# An antibody against a HEPN domain protein, side chain by side chain

How do we grip a surface where the end of a helix runs into a loop? Its exposed backbone needs hydrogen-bond partners, its nonpolar side chains invite cover, and the charges among them are costly to take out of water. That is the problem at our site on a HEPN domain-containing protein from Thermococcus.

Here is the target: MEPQRELARLSIRKARSFLESSRKNLEMGIYDGALVMAYLAMFHAARALLFKDGWREKSHACISAYLREFYVKPGLLDVKWVRYLDYVRNLRHQTQYDVGFSPDPEEITDILPKIEEFIGVVEKLV

And here is the starting antibody Fv: VH: EVQLVQSGAEVKKPGSSVKVSCKASGGNSRIVRDSWVRQAPGQGLEWMGVIIPVLDTTDYAQKFQGRVTITADESTSTAYMELSSLRSEDTAVYYCARQEFIGGRAQPTYWGQGTLVTVSS VL: NFMLTQPHSVSESPGKTVTISCTRSSGNIDESYVQWYQQRPGSAPTTVIYRSSKRPSGVPDRFSGSIDSSSNSASLTISGLKTEDEADYYCQSKDQSAKQFVFGGGTKLTVL

Every structure and outcome we discuss comes from computation, with nothing measured. Antibody residues are marked heavy or light and numbered sequentially along each chain; unmarked residues belong to the target. Each mutant is built on, and compared with, the best design so far, which we call the baseline.

## The target loop and the C-terminal helix

We begin in CDR-L3 with light Q96E. The glutamine hydrogen-bonds to the backbone of V72 and K73. The mutant scores below the baseline. Glutamate only grazes the target, and backbone bonds from light D30 and light Y33 also go. A likely reason is that a carboxylate cannot donate hydrogen bonds as an amide does.

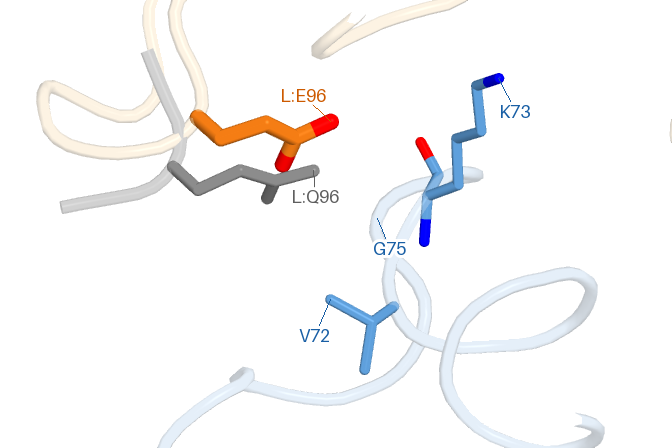
Light Q96E, with the old side chain gray, the new one orange, and target V72, K73 and G75 blue. These views use one predicted model apiece and draw its polar contacts as dashes; only those that persist from model to model count as bonds in the text.

Heavy L55I changes a CDR-H2 leucine that rests against K124 and L125. This replacement is predicted to be harmful. Isoleucine keeps both partners, and heavy D56 even gains a salt bridge to K124, so the contacts do not explain the loss.

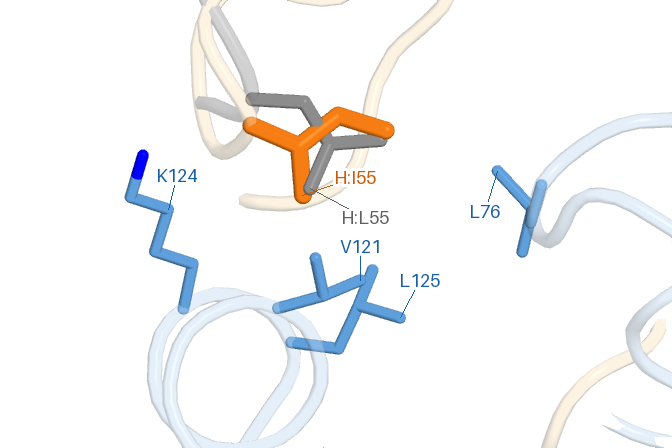
Heavy L55I beside target L76, V121, K124 and L125.

Now take light Y33L in CDR-L1. The tyrosine hydrogen-bonds to E69, lies against K73 and P74, and pairs backbone to backbone with K73. The mutant scores about level, and we keep tyrosine. Leucine loses the E69 bonds but preserves the rest, suggesting that those bonds add little.

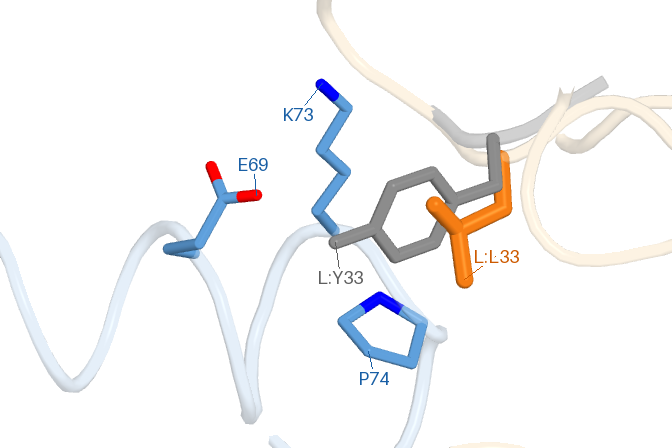
Light Y33L beside target E69, K73 and P74.

Next we combine heavy I52S, heavy R105H and light K99N. The isoleucine touches L76, the arginine touches F70, and the lysine forms a salt bridge with D78. The result is inferior by the score. Histidine still reaches F70, but serine and asparagine find no stable partner, while heavy L55 loses K124 and light D30 loses its bond to K73. Lost packing and charge pairing may both contribute.

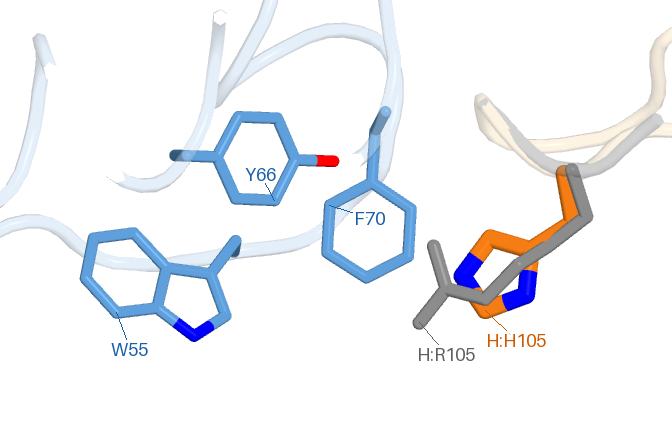
Heavy R105H beside target W55, Y66 and F70.

What about heavy V54Y, where a CDR-H2 valine just brushes K124? It scores far below the baseline. No reliable complex is predicted, so we can only suspect that the ring is too large for this spot.

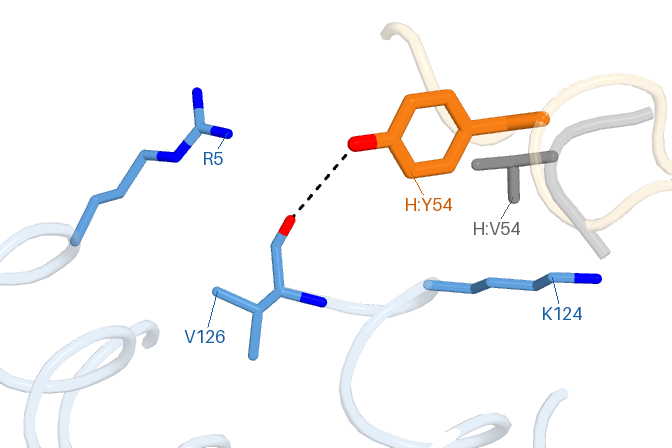
Heavy V54Y beside target R5, K124 and V126.

Heavy R30Y, heavy I52Y and heavy A106K come together. The arginine bonds to the backbone of K124 and V126, close to the like charge of R5; the isoleucine contacts L76; the alanine grazes P74. This set is predicted to be very harmful. The antibody's placement becomes uncertain, perhaps through lost hydrogen bonds or added bulk, and we cannot single out one replacement.

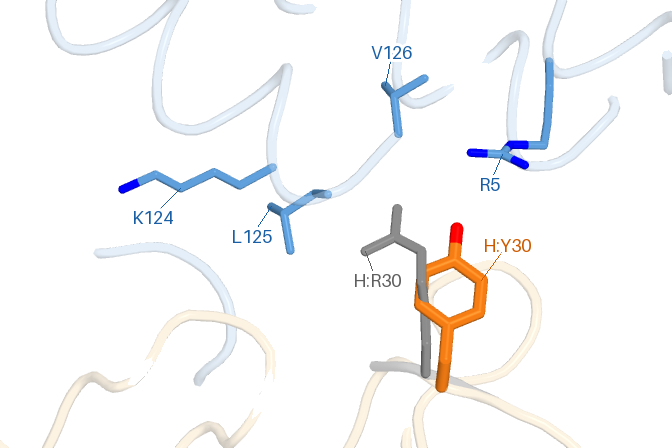
Heavy R30Y, laid onto the baseline pose, near target R5, K124, L125 and V126.

## Where CDR-L3 and CDR-H3 meet the target

Light Q96F returns us to the glutamine that bonds to the V72 and K73 backbone. By the score, this mutant is far inferior. We have no trustworthy structure, but phenylalanine, like glutamate, lacks a side-chain donor, and its bulk may compound the problem.

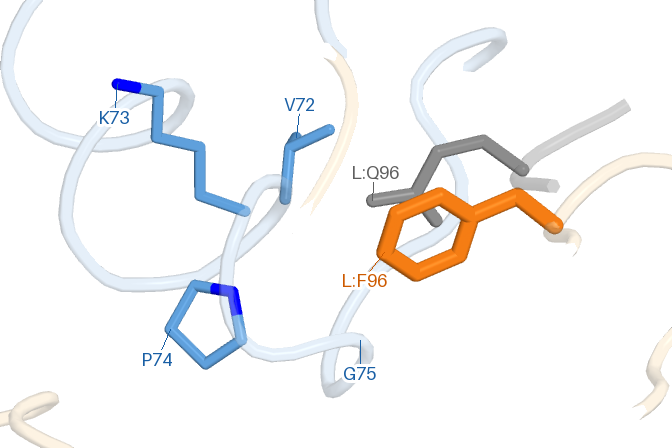
Light Q96F beside target V72, K73, P74 and G75.

Consider heavy G104L, heavy R105K and light K94G. The glycine's backbone bonds to D53, the arginine leans on F70, and the lysine lies against G75. The mutant scores far below the baseline and gives no dependable binding geometry. Removing one glycine and introducing another could disturb both loops, since glycine permits unusual backbone shapes.

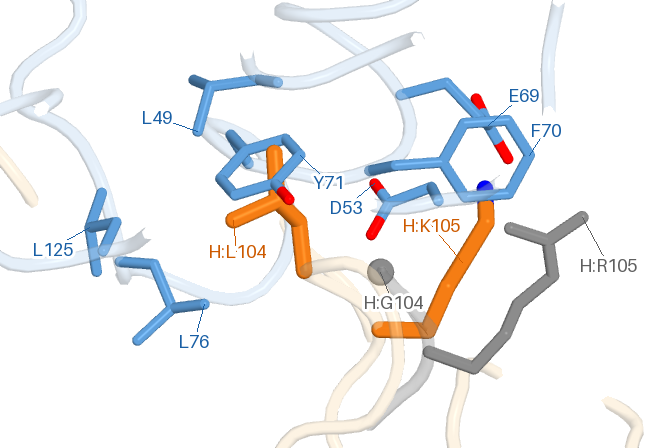
Heavy G104L and heavy R105K, laid onto the baseline pose, near target residues including D53, F70 and Y71.

Light K94Y changes only that lysine against G75. It is predicted to be helpful and becomes our baseline. Tyrosine also covers G75, although light D30 and light Q96 lose hydrogen bonds to K73. Glycine leaves the target's backbone exposed, and a flat ring plausibly fits there better than a flexible, charged chain.

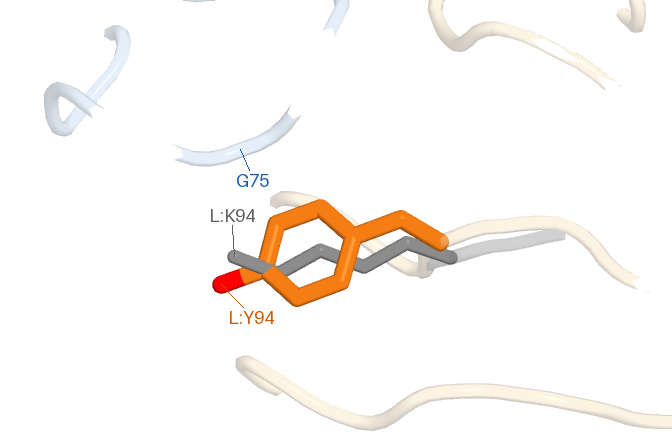
Light K94Y beside target G75.

## Around F70 and P74

We move to heavy R105I, light E31Q and light Y33E. The arginine contacts F70, the glutamate skims K73, and the tyrosine engages E69, K73 and P74. Together they score far below the new baseline. The model cannot place the antibody confidently; one possible cause is the new negative charge near E69.

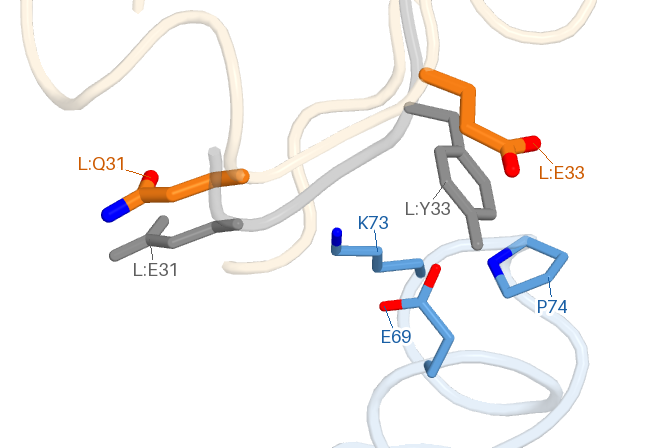
Light Y33E and light E31Q beside target E69, K73 and P74.

Now try heavy F101W, heavy G104M and light Q96M. The phenylalanine covers P74 and L76, the glycine bonds to D53, and the glutamine touches V72 and bonds to its backbone. The combination is predicted to be harmful. Tryptophan keeps both partners, heavy M104 meets D53, Y66 and F70, and light M96 meets V72 and V79. Yet both hydrogen bonds vanish and heavy R105 leaves F70, losses that the added packing apparently cannot repay.

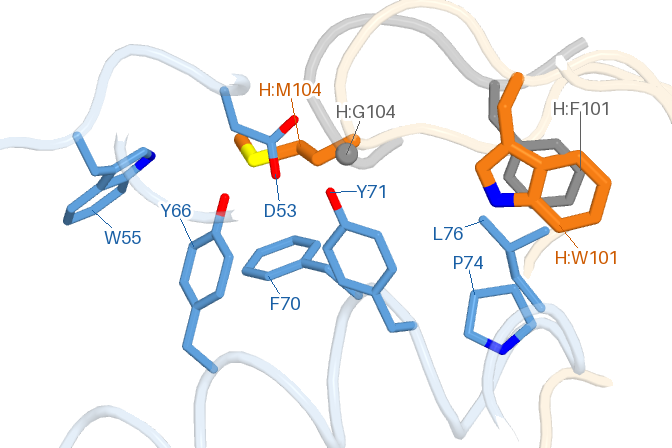
Heavy G104M and heavy F101W among target residues including D53, Y66, F70, P74 and L76.

Heavy F101I, light E31D and light Y33L replace both rings that lie on P74, along with the glutamate skimming K73. This mutant is far inferior by the score, and its binding geometry is unresolved. Light Y33L alone is predicted to be harmless in the starting design, so suspicion falls on the other replacements or on losing both rings at once.

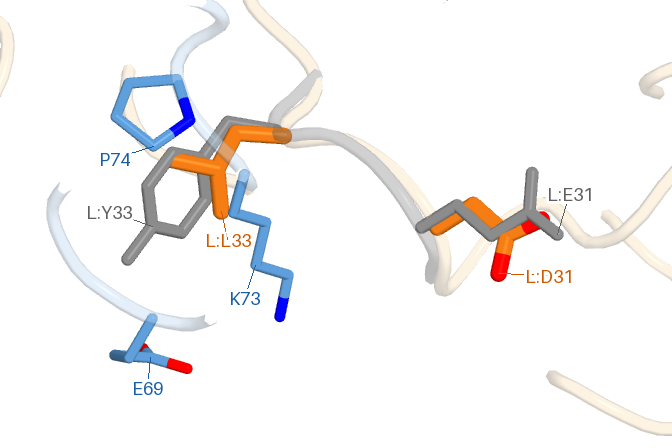
Light Y33L and light E31D, laid onto the baseline pose, near target E69, K73 and P74.

Next come light N28S, light R51M and light P56A. The arginine, in CDR-L2, hardly reaches F70, and the other two have no consistent target contact. The mutant scores above the baseline, so we carry all three forward. Methionine settles against F70, and heavy R105 gains a hydrogen bond to Y66. A nonpolar neighbor probably suits the F70 ring, though its contribution is not isolated.

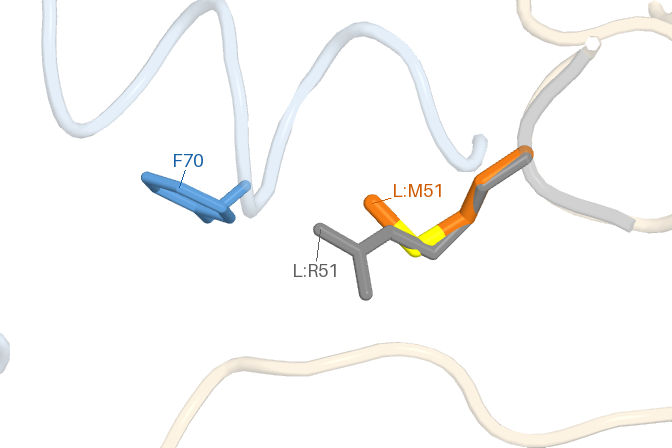
Light R51M beside target F70.

## The heavy-chain loops and the polar rim

Take heavy R33M, heavy G103K and heavy T109P. The CDR-H1 arginine bonds to the backbone of P74 and G75; in CDR-H3, the glycine brushes D53 and Y66, and the threonine has no regular target partner. This set is superior by the score and becomes the baseline. Methionine makes only glancing contact, lysine hydrogen-bonds to Q4, and proline stays off the target. The new bond or a stiffer loop might outweigh the lost bonds, but we cannot separate the effects.

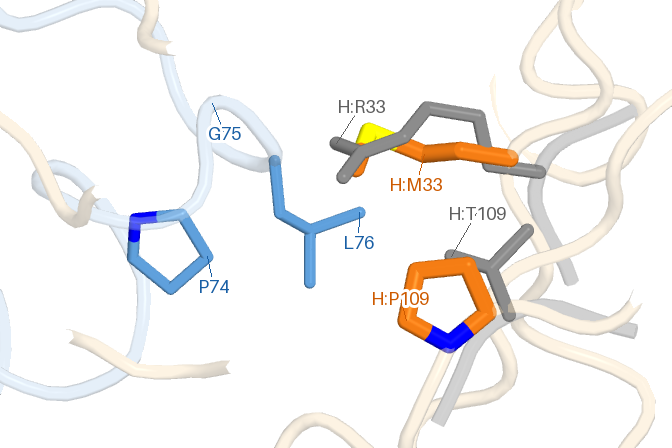
Heavy R33M and heavy T109P with target P74, G75 and L76.

Heavy Q99R alters a CDR-H3 glutamine with no lasting hold on the target. The replacement is predicted to be very harmful. No convincing complex emerges, and direct contacts offer no explanation; perhaps arginine disturbs the loop's own structure.

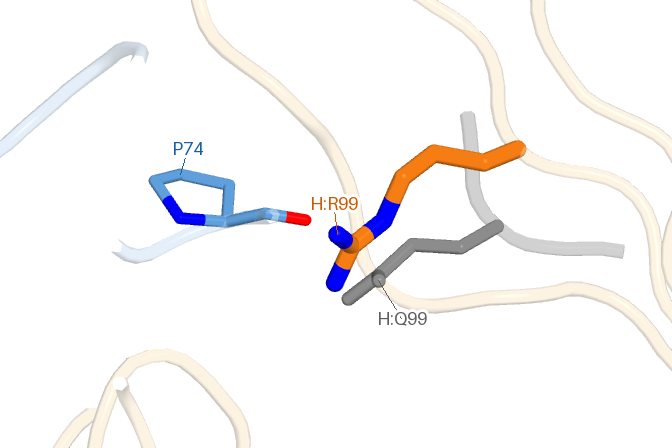
Heavy Q99R with target P74.

Light K99R replaces the lysine paired with D78. It is predicted to be harmless but brings no clear gain, so lysine stays. Arginine makes the same salt bridge, suggesting that either positive group serves.

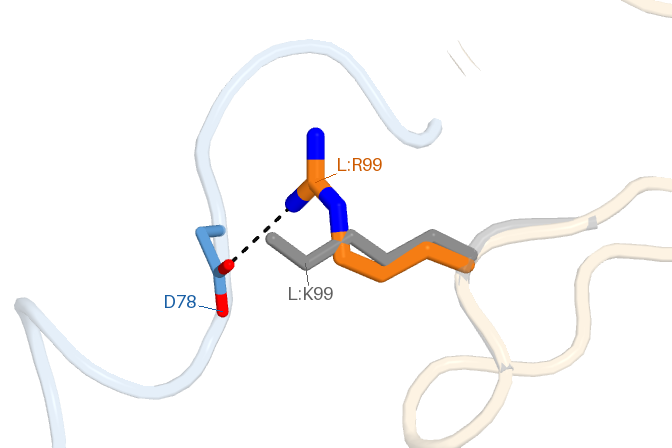
Light K99R beside target D78.

Now consider heavy R105E, light E31D and light Y33F. The arginine bonds to Y66 and rests on F70, the glutamate grazes K73, and the tyrosine bonds to the E69 backbone while contacting K73 and P74. The mutant scores below the baseline. Heavy E105 disengages, light D31 remains marginal, and light F33 keeps its packing without the E69 bond. Light Q96 also loses its V72 bond, though it gains V79 and heavy M33 gains G75. Given the earlier tolerance of light Y33L, losing the arginine is a plausible cause.

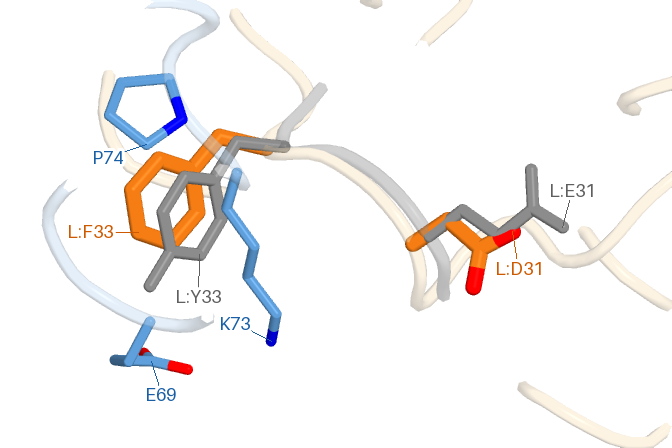
Light Y33F and light E31D beside target E69, K73 and P74.

## The whole interface

Our best design carries heavy R33M, G103K and T109P, together with light N28S, R51M, P56A and K94Y. It scores far above the start, and its interface is predicted with confidence.

Here is its sequence: VH: EVQLVQSGAEVKKPGSSVKVSCKASGGNSRIVMDSWVRQAPGQGLEWMGVIIPVLDTTDYAQKFQGRVTITADESTSTAYMELSSLRSEDTAVYYCARQEFIKGRAQPPYWGQGTLVTVSS VL: NFMLTQPHSVSESPGKTVTISCTRSSGSIDESYVQWYQQRPGSAPTTVIYMSSKRASGVPDRFSGSIDSSSNSASLTISGLKTEDEADYYCQSYDQSAKQFVFGGGTKLTVL

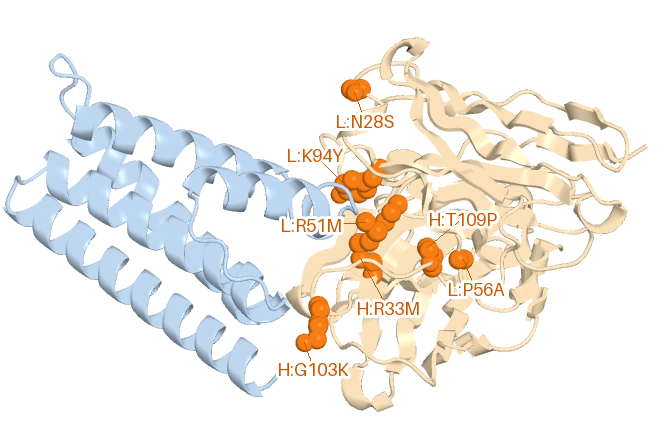
The final complex, with the target pale blue, the antibody pale orange, and side chains that differ from the start as orange spheres.

So what does this target want? The predictions favor nonpolar cover over P74, L76 and L125, supplied by heavy I31, I52, L55 and F101. They favor tyrosine at light 94 against G75, and a side chain at light 33 that packs against K73 and P74, whether or not it bonds to E69.

Around that center, they favor hydrogen-bond donors for the target's backbone at light Q96 and heavy R30, a positive charge at light 99 facing D78, and heavy G104 and R105 beside D53, Y66 and F70. Light M51 and heavy K103 are supported only as members of their groups.

The predictions argue against a bulky ring at heavy 54 or light 96, an acid at light 96, isoleucine at heavy 55, and arginine at heavy 99, even though the glutamine there makes no steady contact with the target.